Scientist: A tyrosine on a target helix, flanked by charged side chains and a nearby strand, marks this site. The target is an Impact N-terminal domain-containing protein from a yeast, and the design is a 75-residue minibinder.

Target: MLGRIKGSGSMSKYINNCLGGQKGLTSRFQRISSAFSVQNLRYMSTNWNESSVITDRKSKFQARSIAITNSSQIPDILEQLVSNDKHIAKASHPHIIAWRTSNPIAQGFKDNGEKGAGYRLLEQVLERHNVVDMLVIVTRWYGGNPIGSSRFRHINNSALESLRIAKKV

Starting binder: DLEDLSPEERAERERDAREMLRFFQRKAGLPPDTDYRQVVSVLRREGELRVSPGGRVIEMQVDVDDLEASLRVLA

Predicted complex (target, then binder):
């Protein structure tokens, strides 16, 4: 019997551990900055492959993609994203995510409150285009107007653009 | 809550939930008529989806409580 997740494998759990200070999750961040400098932080924040912003009925969508080798990197990546950009941190859905890795062979997603978006990103973007070793993050700023299934199209299209910029699609 | 939804909101939620359910049925290797409660039960017991035999082992992280809430509109 593999992978007993007690229903507590949520991304917020990972984020909280990362925000908990100098604990085990931040050890990867500290390791890549063995002589920590502002340059290392800027390289991490500038390694994003950012899409343009899609606007529909005042809702805004923007995707970012970044290479990963293991899902354990994700909490630190998300913490850095929201800590370095208050506009993202205040979005209605700061980090709708999907990811896939090749070694180990693993994948996952999280809706971040946008129900049904995560598995669509995983299936319709990452699996469909055979993308691995990537994390895709979509930020939505809710515009006050429901837009129905169009939201999933914008989420997927922004993610595809970010992956084209990364030269993975 | 489901009782707060307009008929149009409920219909959209049901369409979305049916698409989501089909995805998890496929990934879990379960029949397409499997009730969502059984799908949730399988995911809770195993914690991760695995495809075997005849498929690749795929580890997939799922927030099962969130998934169950999303599928409850189909009850």
């Amino acid at each position: 019997m593999l992978g007993r997740i007690k229903g507590s494998g949520s991304m917020s759990k990972y984020i909280n551990n990362c925000l908990g200070g100098q604990k085990g999750l931040t050890s990867r961040f500290q390791r890549i900055s063995s002589a920590f400098s502002v340059q290392n932080l800027r390289y991490m924040s500038t390694n994003w492959n950012e899409s343009s912003v899609i606007t529909d009925r005042k809702s805004k969508f923007q995707a970012r993609s970044i290479a990963i080798t293991n899902s354990s990197q994700i909490p630190d990546i998300l913490e850095q994203l929201v800590s370095n950009d208050k506009h993202i941190a205040k979005a209605s859905h700061p980090h709708i995510i999907a990811w896939r890795t090749s070694n180990p062979i693993a994948q996952g997603f999280k809706d971040n409150g946008e129900k049904g978006a995560g598995y669509r990103l995983l299936e319709q973007v990452l699996e469909r285009h055979n993308v691995v070793d990537m994390l895709v993050i979509v930020t939505r700023w809710y515009g006050g107007n429901p837009i129905g299934s169009s939201r999933f199209r914008h989420i997927n299209n922004s993610a595809l653009e970010s992956l084209r910029i990364a030269k993975k699609v | 809550d489901l009782e707060d939804l307009s008929p149009e909101e409920r219909a959209e939620r049901e369409r979305d939930a049916r698409e989501m359910l089909r995805f998890f049925q496929r990934k879990a290797g379960l029949p397409p008529d499997t009730d969502y409660r059984q799908v949730v039960s399988v995911l809770r017991r195993e914690g991760e989806l695995r495809v075997s035999p005849g498929g690749r082992v795929i580890e997939m992280q799922v927030d099962v409580d969130d998934l169950e809430a999303s599928l409850r509109v189909l009850a």

Colleague: Every structure and binding outcome here is a computed prediction, with no assay behind it. The binder's first helix lies against that tyrosine, Tyr119, and its second strand pairs with the target's backbone at Gln107. Each round alters the parent, the best design so far.

Scientist: Binder Met20 packs against target Tyr119 and makes a backbone hydrogen bond with it. What does M20I do?

Colleague: It is predicted to bind worse, and no reliable pose emerges. Isoleucine branches close to the backbone, which may fit this helical position poorly.

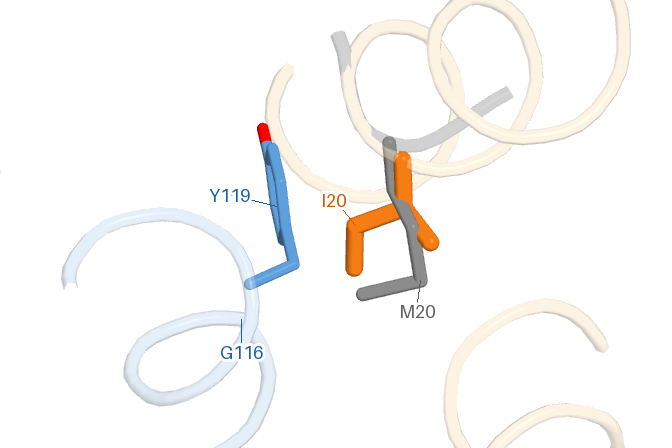
M20I, with the old side chain gray, the new one orange, and target Gly116 and Tyr119 blue. Dashes in these pictures mark polar contacts in a single prediction; the description keeps to bonds found in a majority of the models.

Scientist: And E46S? Glu46, in the binder's second helix, has no lasting target contact.

Colleague: Predicted binding is about the same, so the parent stays. The pose moves, but serine also makes no stable contact.

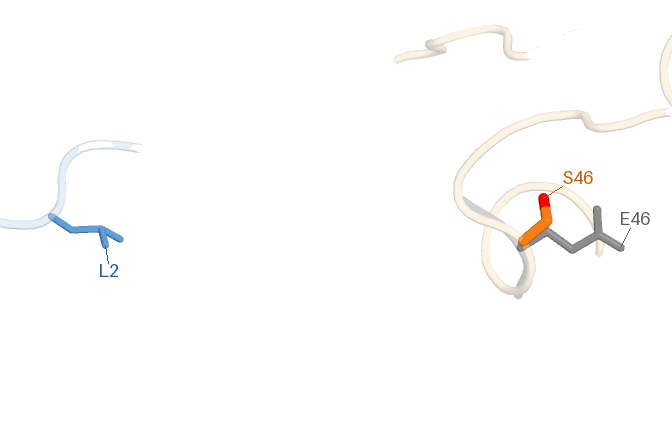
E46S, shown with target Leu2.

Scientist: In the first helix, binder Glu19 forms a salt bridge with target Arg120. How does E19V fare?

Colleague: The calculation disfavors it. Valine rests against target Tyr119 instead, the binder shifts, and its Asp16 loses contact with target Arg151 and Phe152. Those wider losses may explain the cost.

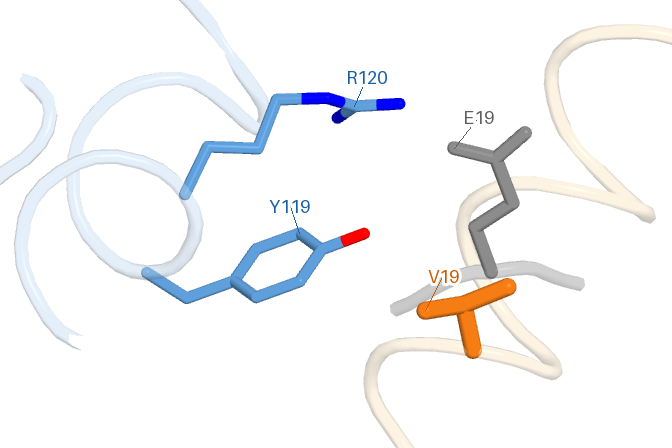
E19V, shown with target Tyr119 and Arg120.

Scientist: What about M20E, replacing the methionine against target Tyr119?

Colleague: This substitution is favored and becomes the parent. Glutamate keeps the packing and backbone hydrogen bond with Tyr119, though it sits near the target's similarly charged Asp111. The contacts don't explain the gain.

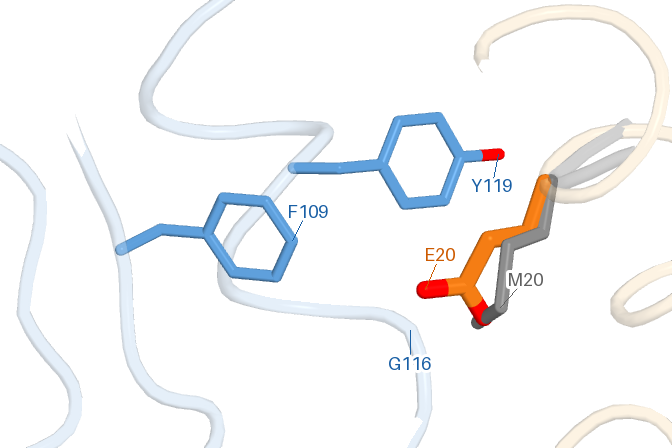
M20E, shown with target Phe109, Gly116 and Tyr119.

Scientist: Val62, in a binder loop, leans on target Phe109. What happens with V62Y?

Colleague: It is predicted to bind better and is carried forward. Tyrosine still touches Phe109, which gains packing from binder Met60 and a backbone hydrogen bond with binder Gln61. The larger ring may help seat the paired strands.

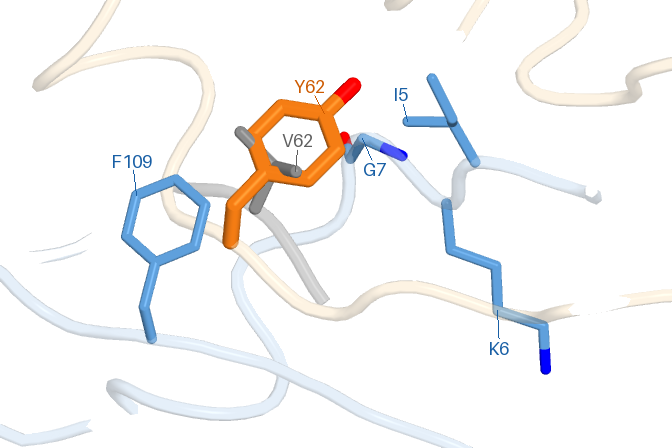
V62Y, with the old binder overlaid on the new pose and target Ile5, Lys6, Gly7 and Phe109 drawn.

Scientist: Binder Glu12, in the first helix, touches target Gly148 and hydrogen-bonds to the backbone of Ser149. And E12Q?

Colleague: The prediction hardly changes, and the parent stays. Glutamine keeps the Gly148 contact without the hydrogen bond, suggesting that bond matters little. Binder Arg13 also approaches the target's positive Arg151.

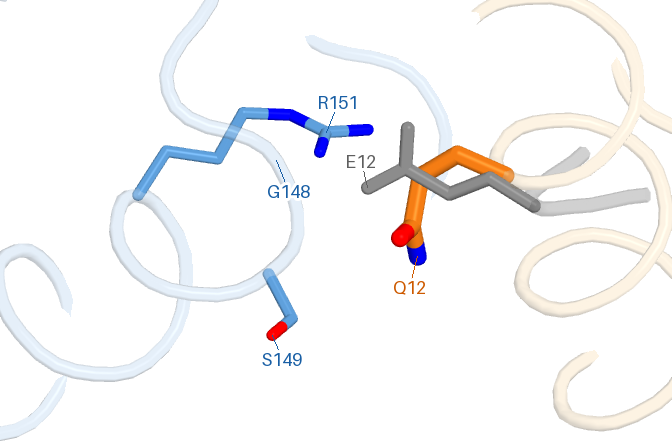
E12Q, shown with target Gly148, Ser149 and Arg151.

Scientist: Met60, on the binder's second strand, nestles among target Gln107, Phe109 and Leu122. What comes of M60Y?

Colleague: It is disfavored by the calculation. Tyrosine hydrogen-bonds to target Gln107 and Glu127 but leaves Phe109. Binder Glu59 gains contact with target Ala106, while binder Gln61 loses a hydrogen bond to target Ser71. Flexible, nonpolar methionine probably fits this patch better.

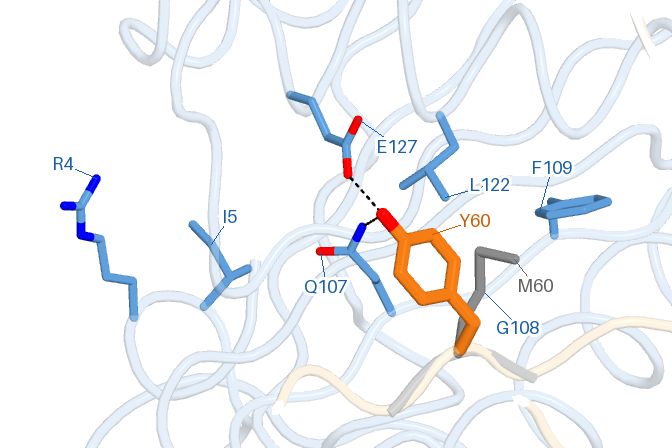
M60Y, shown with target Gln107, Phe109, Leu122 and Glu127.

Scientist: How about R56G, where the binder's loop arginine rests on target Ile105?

Colleague: The calculation has no clear preference, so arginine stays. Glycine loses the contact and the pose shifts, suggesting this packing is dispensable.

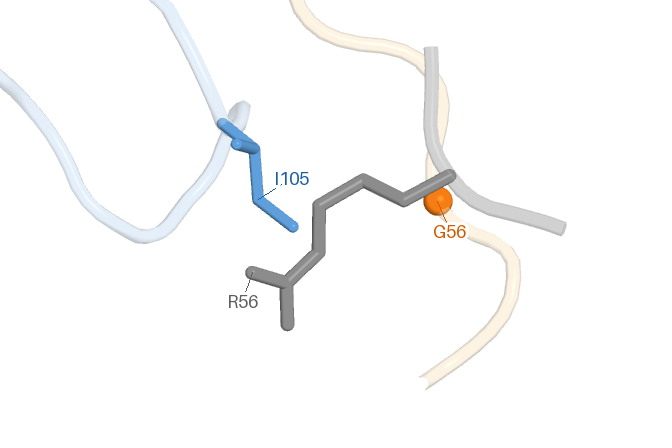
R56G, shown with target Ile105.

Scientist: E19M replaces the glutamate bridging to target Arg120. What follows?

Colleague: It is predicted to bind about as well, and isn't kept. Methionine only grazes target Tyr119 and Arg120. The bridge thus seems optional, and valine's problem may have been its branched shape in a helix.

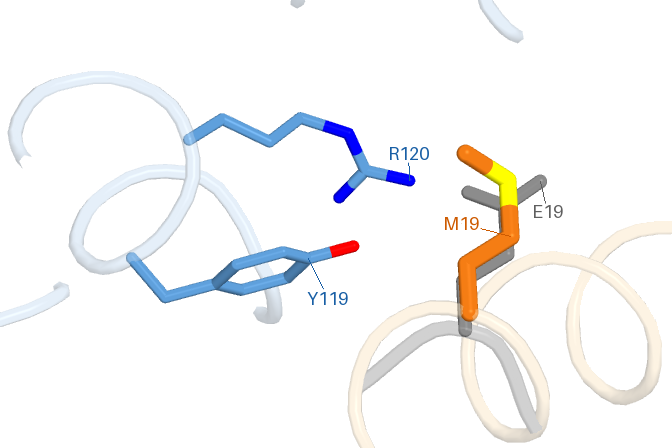
E19M, shown with target Tyr119 and Arg120.

Scientist: Binder Lys27, in the first helix, pairs with target Glu127. What does K27R do?

Colleague: The calculation favors it, making it the parent. In a shifted pose, arginine bridges both target Glu123 and Glu127, although binder Gln61 loses its bond to target Ser71. Arginine's broad charged group probably suits these acids, a helical turn apart.

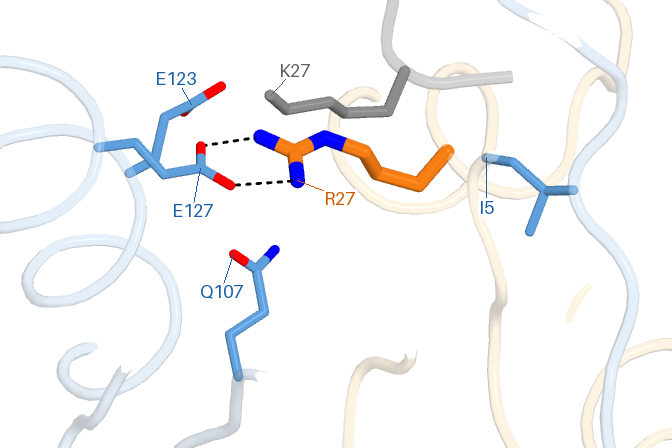
K27R, shown with target Gln107, Glu123 and Glu127.

Scientist: Asp66, in the binder's third helix, now forms a salt bridge with target Lys110. And D66E?

Colleague: This round leaves predicted binding level, so aspartate remains. The binder moves, and glutamate lies against target Lys110 and Asp111, hydrogen-bonding to the backbone of Asp111 and Asn112. The lost bridge and nearby negative charge may offset those bonds.

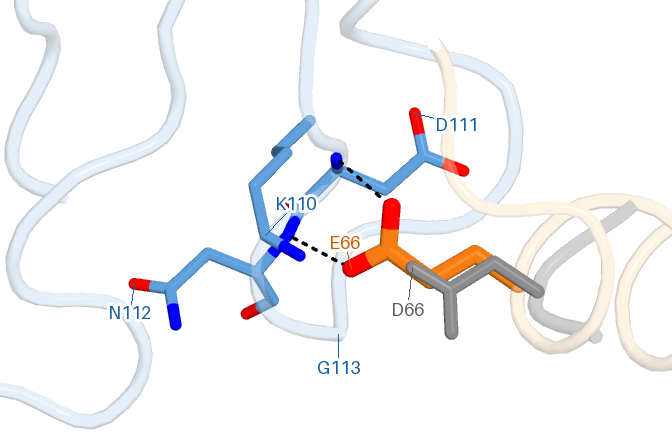
D66E, shown with target Lys110, Asp111 and Asn112.

Scientist: What if E19D shortens the acid paired with target Arg120?

Colleague: It is neither favored nor disfavored, and the parent stands. Aspartate keeps the bridge in an adjusted pose, so either length apparently serves.

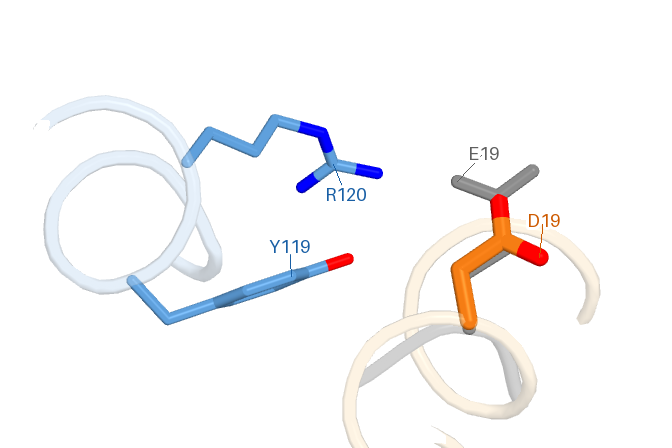
E19D, shown with target Tyr119 and Arg120.

Scientist: Binder Gln61 touches target Ile15 and Trp99, and pairs backbones with Gln107 and Phe109. How does Q61I fare?

Colleague: Predicted binding is similar, and glutamine stays. Isoleucine loses target Ile15 as the pose shifts, but retains Trp99 and the strand pairing, which probably matters more than side-chain identity.

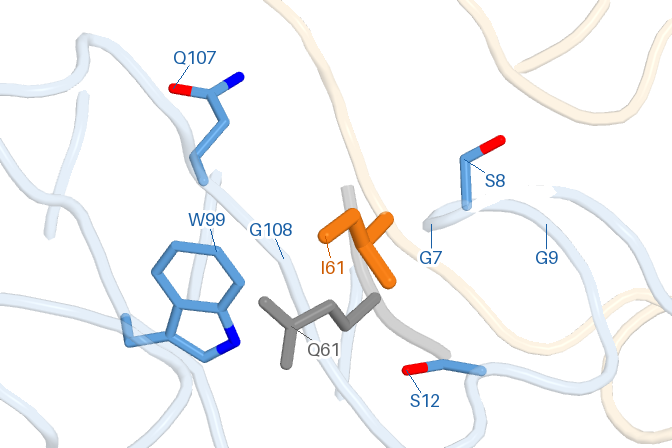
Q61I, shown with target Trp99, Gln107 and Gly108.

Scientist: R50E reverses a charge on the binder's first strand, where arginine has no persistent target partner. What happens?

Colleague: The calculation is indifferent, so it isn't adopted. The pose changes, but glutamate finds no partner either, which is likely why.

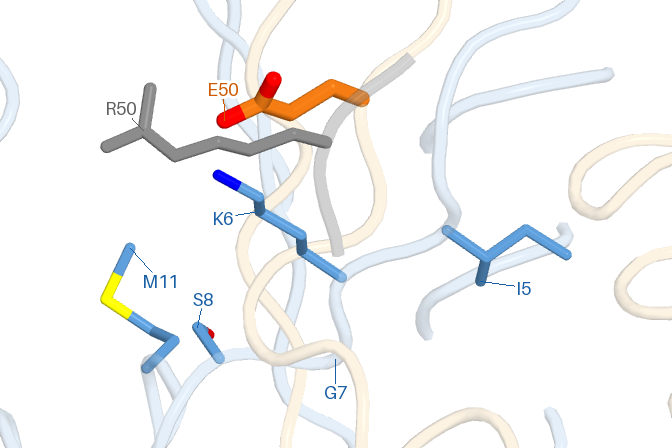
R50E, shown with target Lys6, Ser8 and Met11.

Scientist: And E12Y, at the glutamate touching target Gly148 and Ser149?

Colleague: It is predicted to bind much like the parent, which stays. Tyrosine keeps Gly148 but loses the Ser149 bond, and a shift brings binder Glu9 against target Pro146. This position appears tolerant.

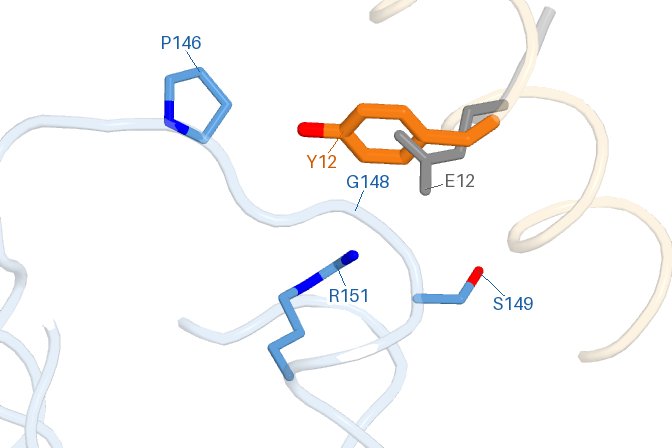
E12Y, shown with target Pro146, Gly148, Ser149 and Arg151.

Scientist: Binder Glu20 sits against target Tyr119, near Asp111. What about E20D?

Colleague: It is predicted to bind far worse. Yet aspartate keeps the Tyr119 contacts, adds another hydrogen bond to it and bridges to target Arg120, while binder Glu19 gains a backbone hydrogen bond with Tyr119. These contacts don't explain the loss, though the shorter side chain may force the accompanying shift in pose at a cost to overall fit.

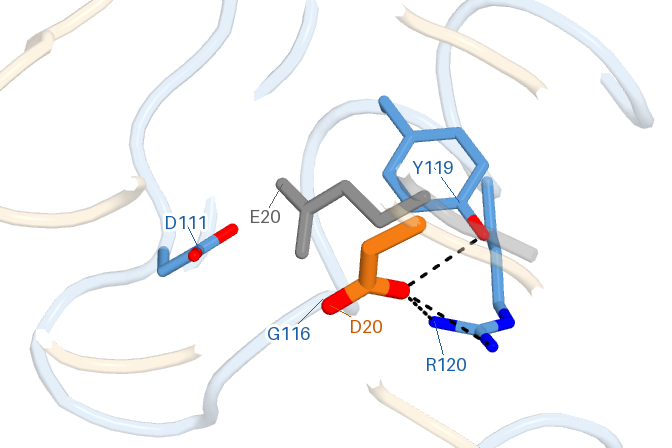
E20D, shown with target Asp111, Gly116, Tyr119 and Arg120.

Scientist: Which design comes out best?

Colleague: M20E/V62Y/K27R is predicted to bind far better than the start, with a confidently modelled interface.

Its sequence: DLEDLSPEERAERERDAREELRFFQRRAGLPPDTDYRQVVSVLRREGELRVSPGGRVIEMQYDVDDLEASLRVLA

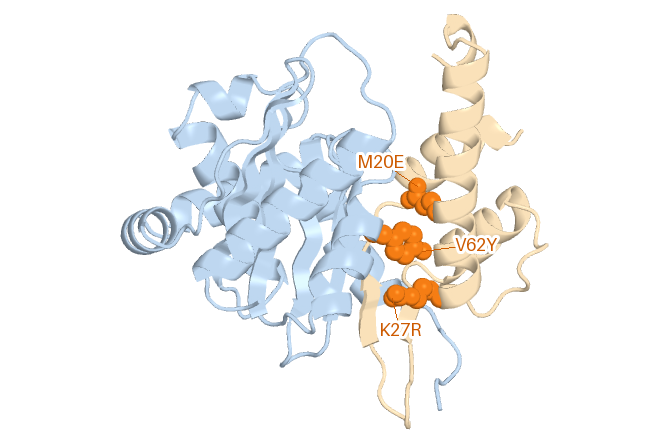
The final complex, with the target pale blue, the binder pale orange and the M20E/V62Y/K27R side chains as orange spheres.

Scientist: So what does this target want from a binder?

Colleague: The predictions favor a helix across target Tyr119 and a strand paired with target Gln107 and Phe109. On the binder's helix, they prefer glutamate at position 20 and arginine at 27, the latter facing target Glu123 and Glu127. Around target Phe109, they prefer flexible methionine at binder position 60 and aromatic tyrosine at 62. Binder Asp16, Phe23, Phe24 and Arg26 also line the interface, but remain untested.

Binder positions 12, 46, 50, 56, 61 and 66 tolerate the substitutions tried, and 19 accepts methionine or either acid. The predictions argue against valine at 19, tyrosine at 60, and isoleucine or especially aspartate at 20. Extra hydrogen bonds alone do not ensure better predicted binding.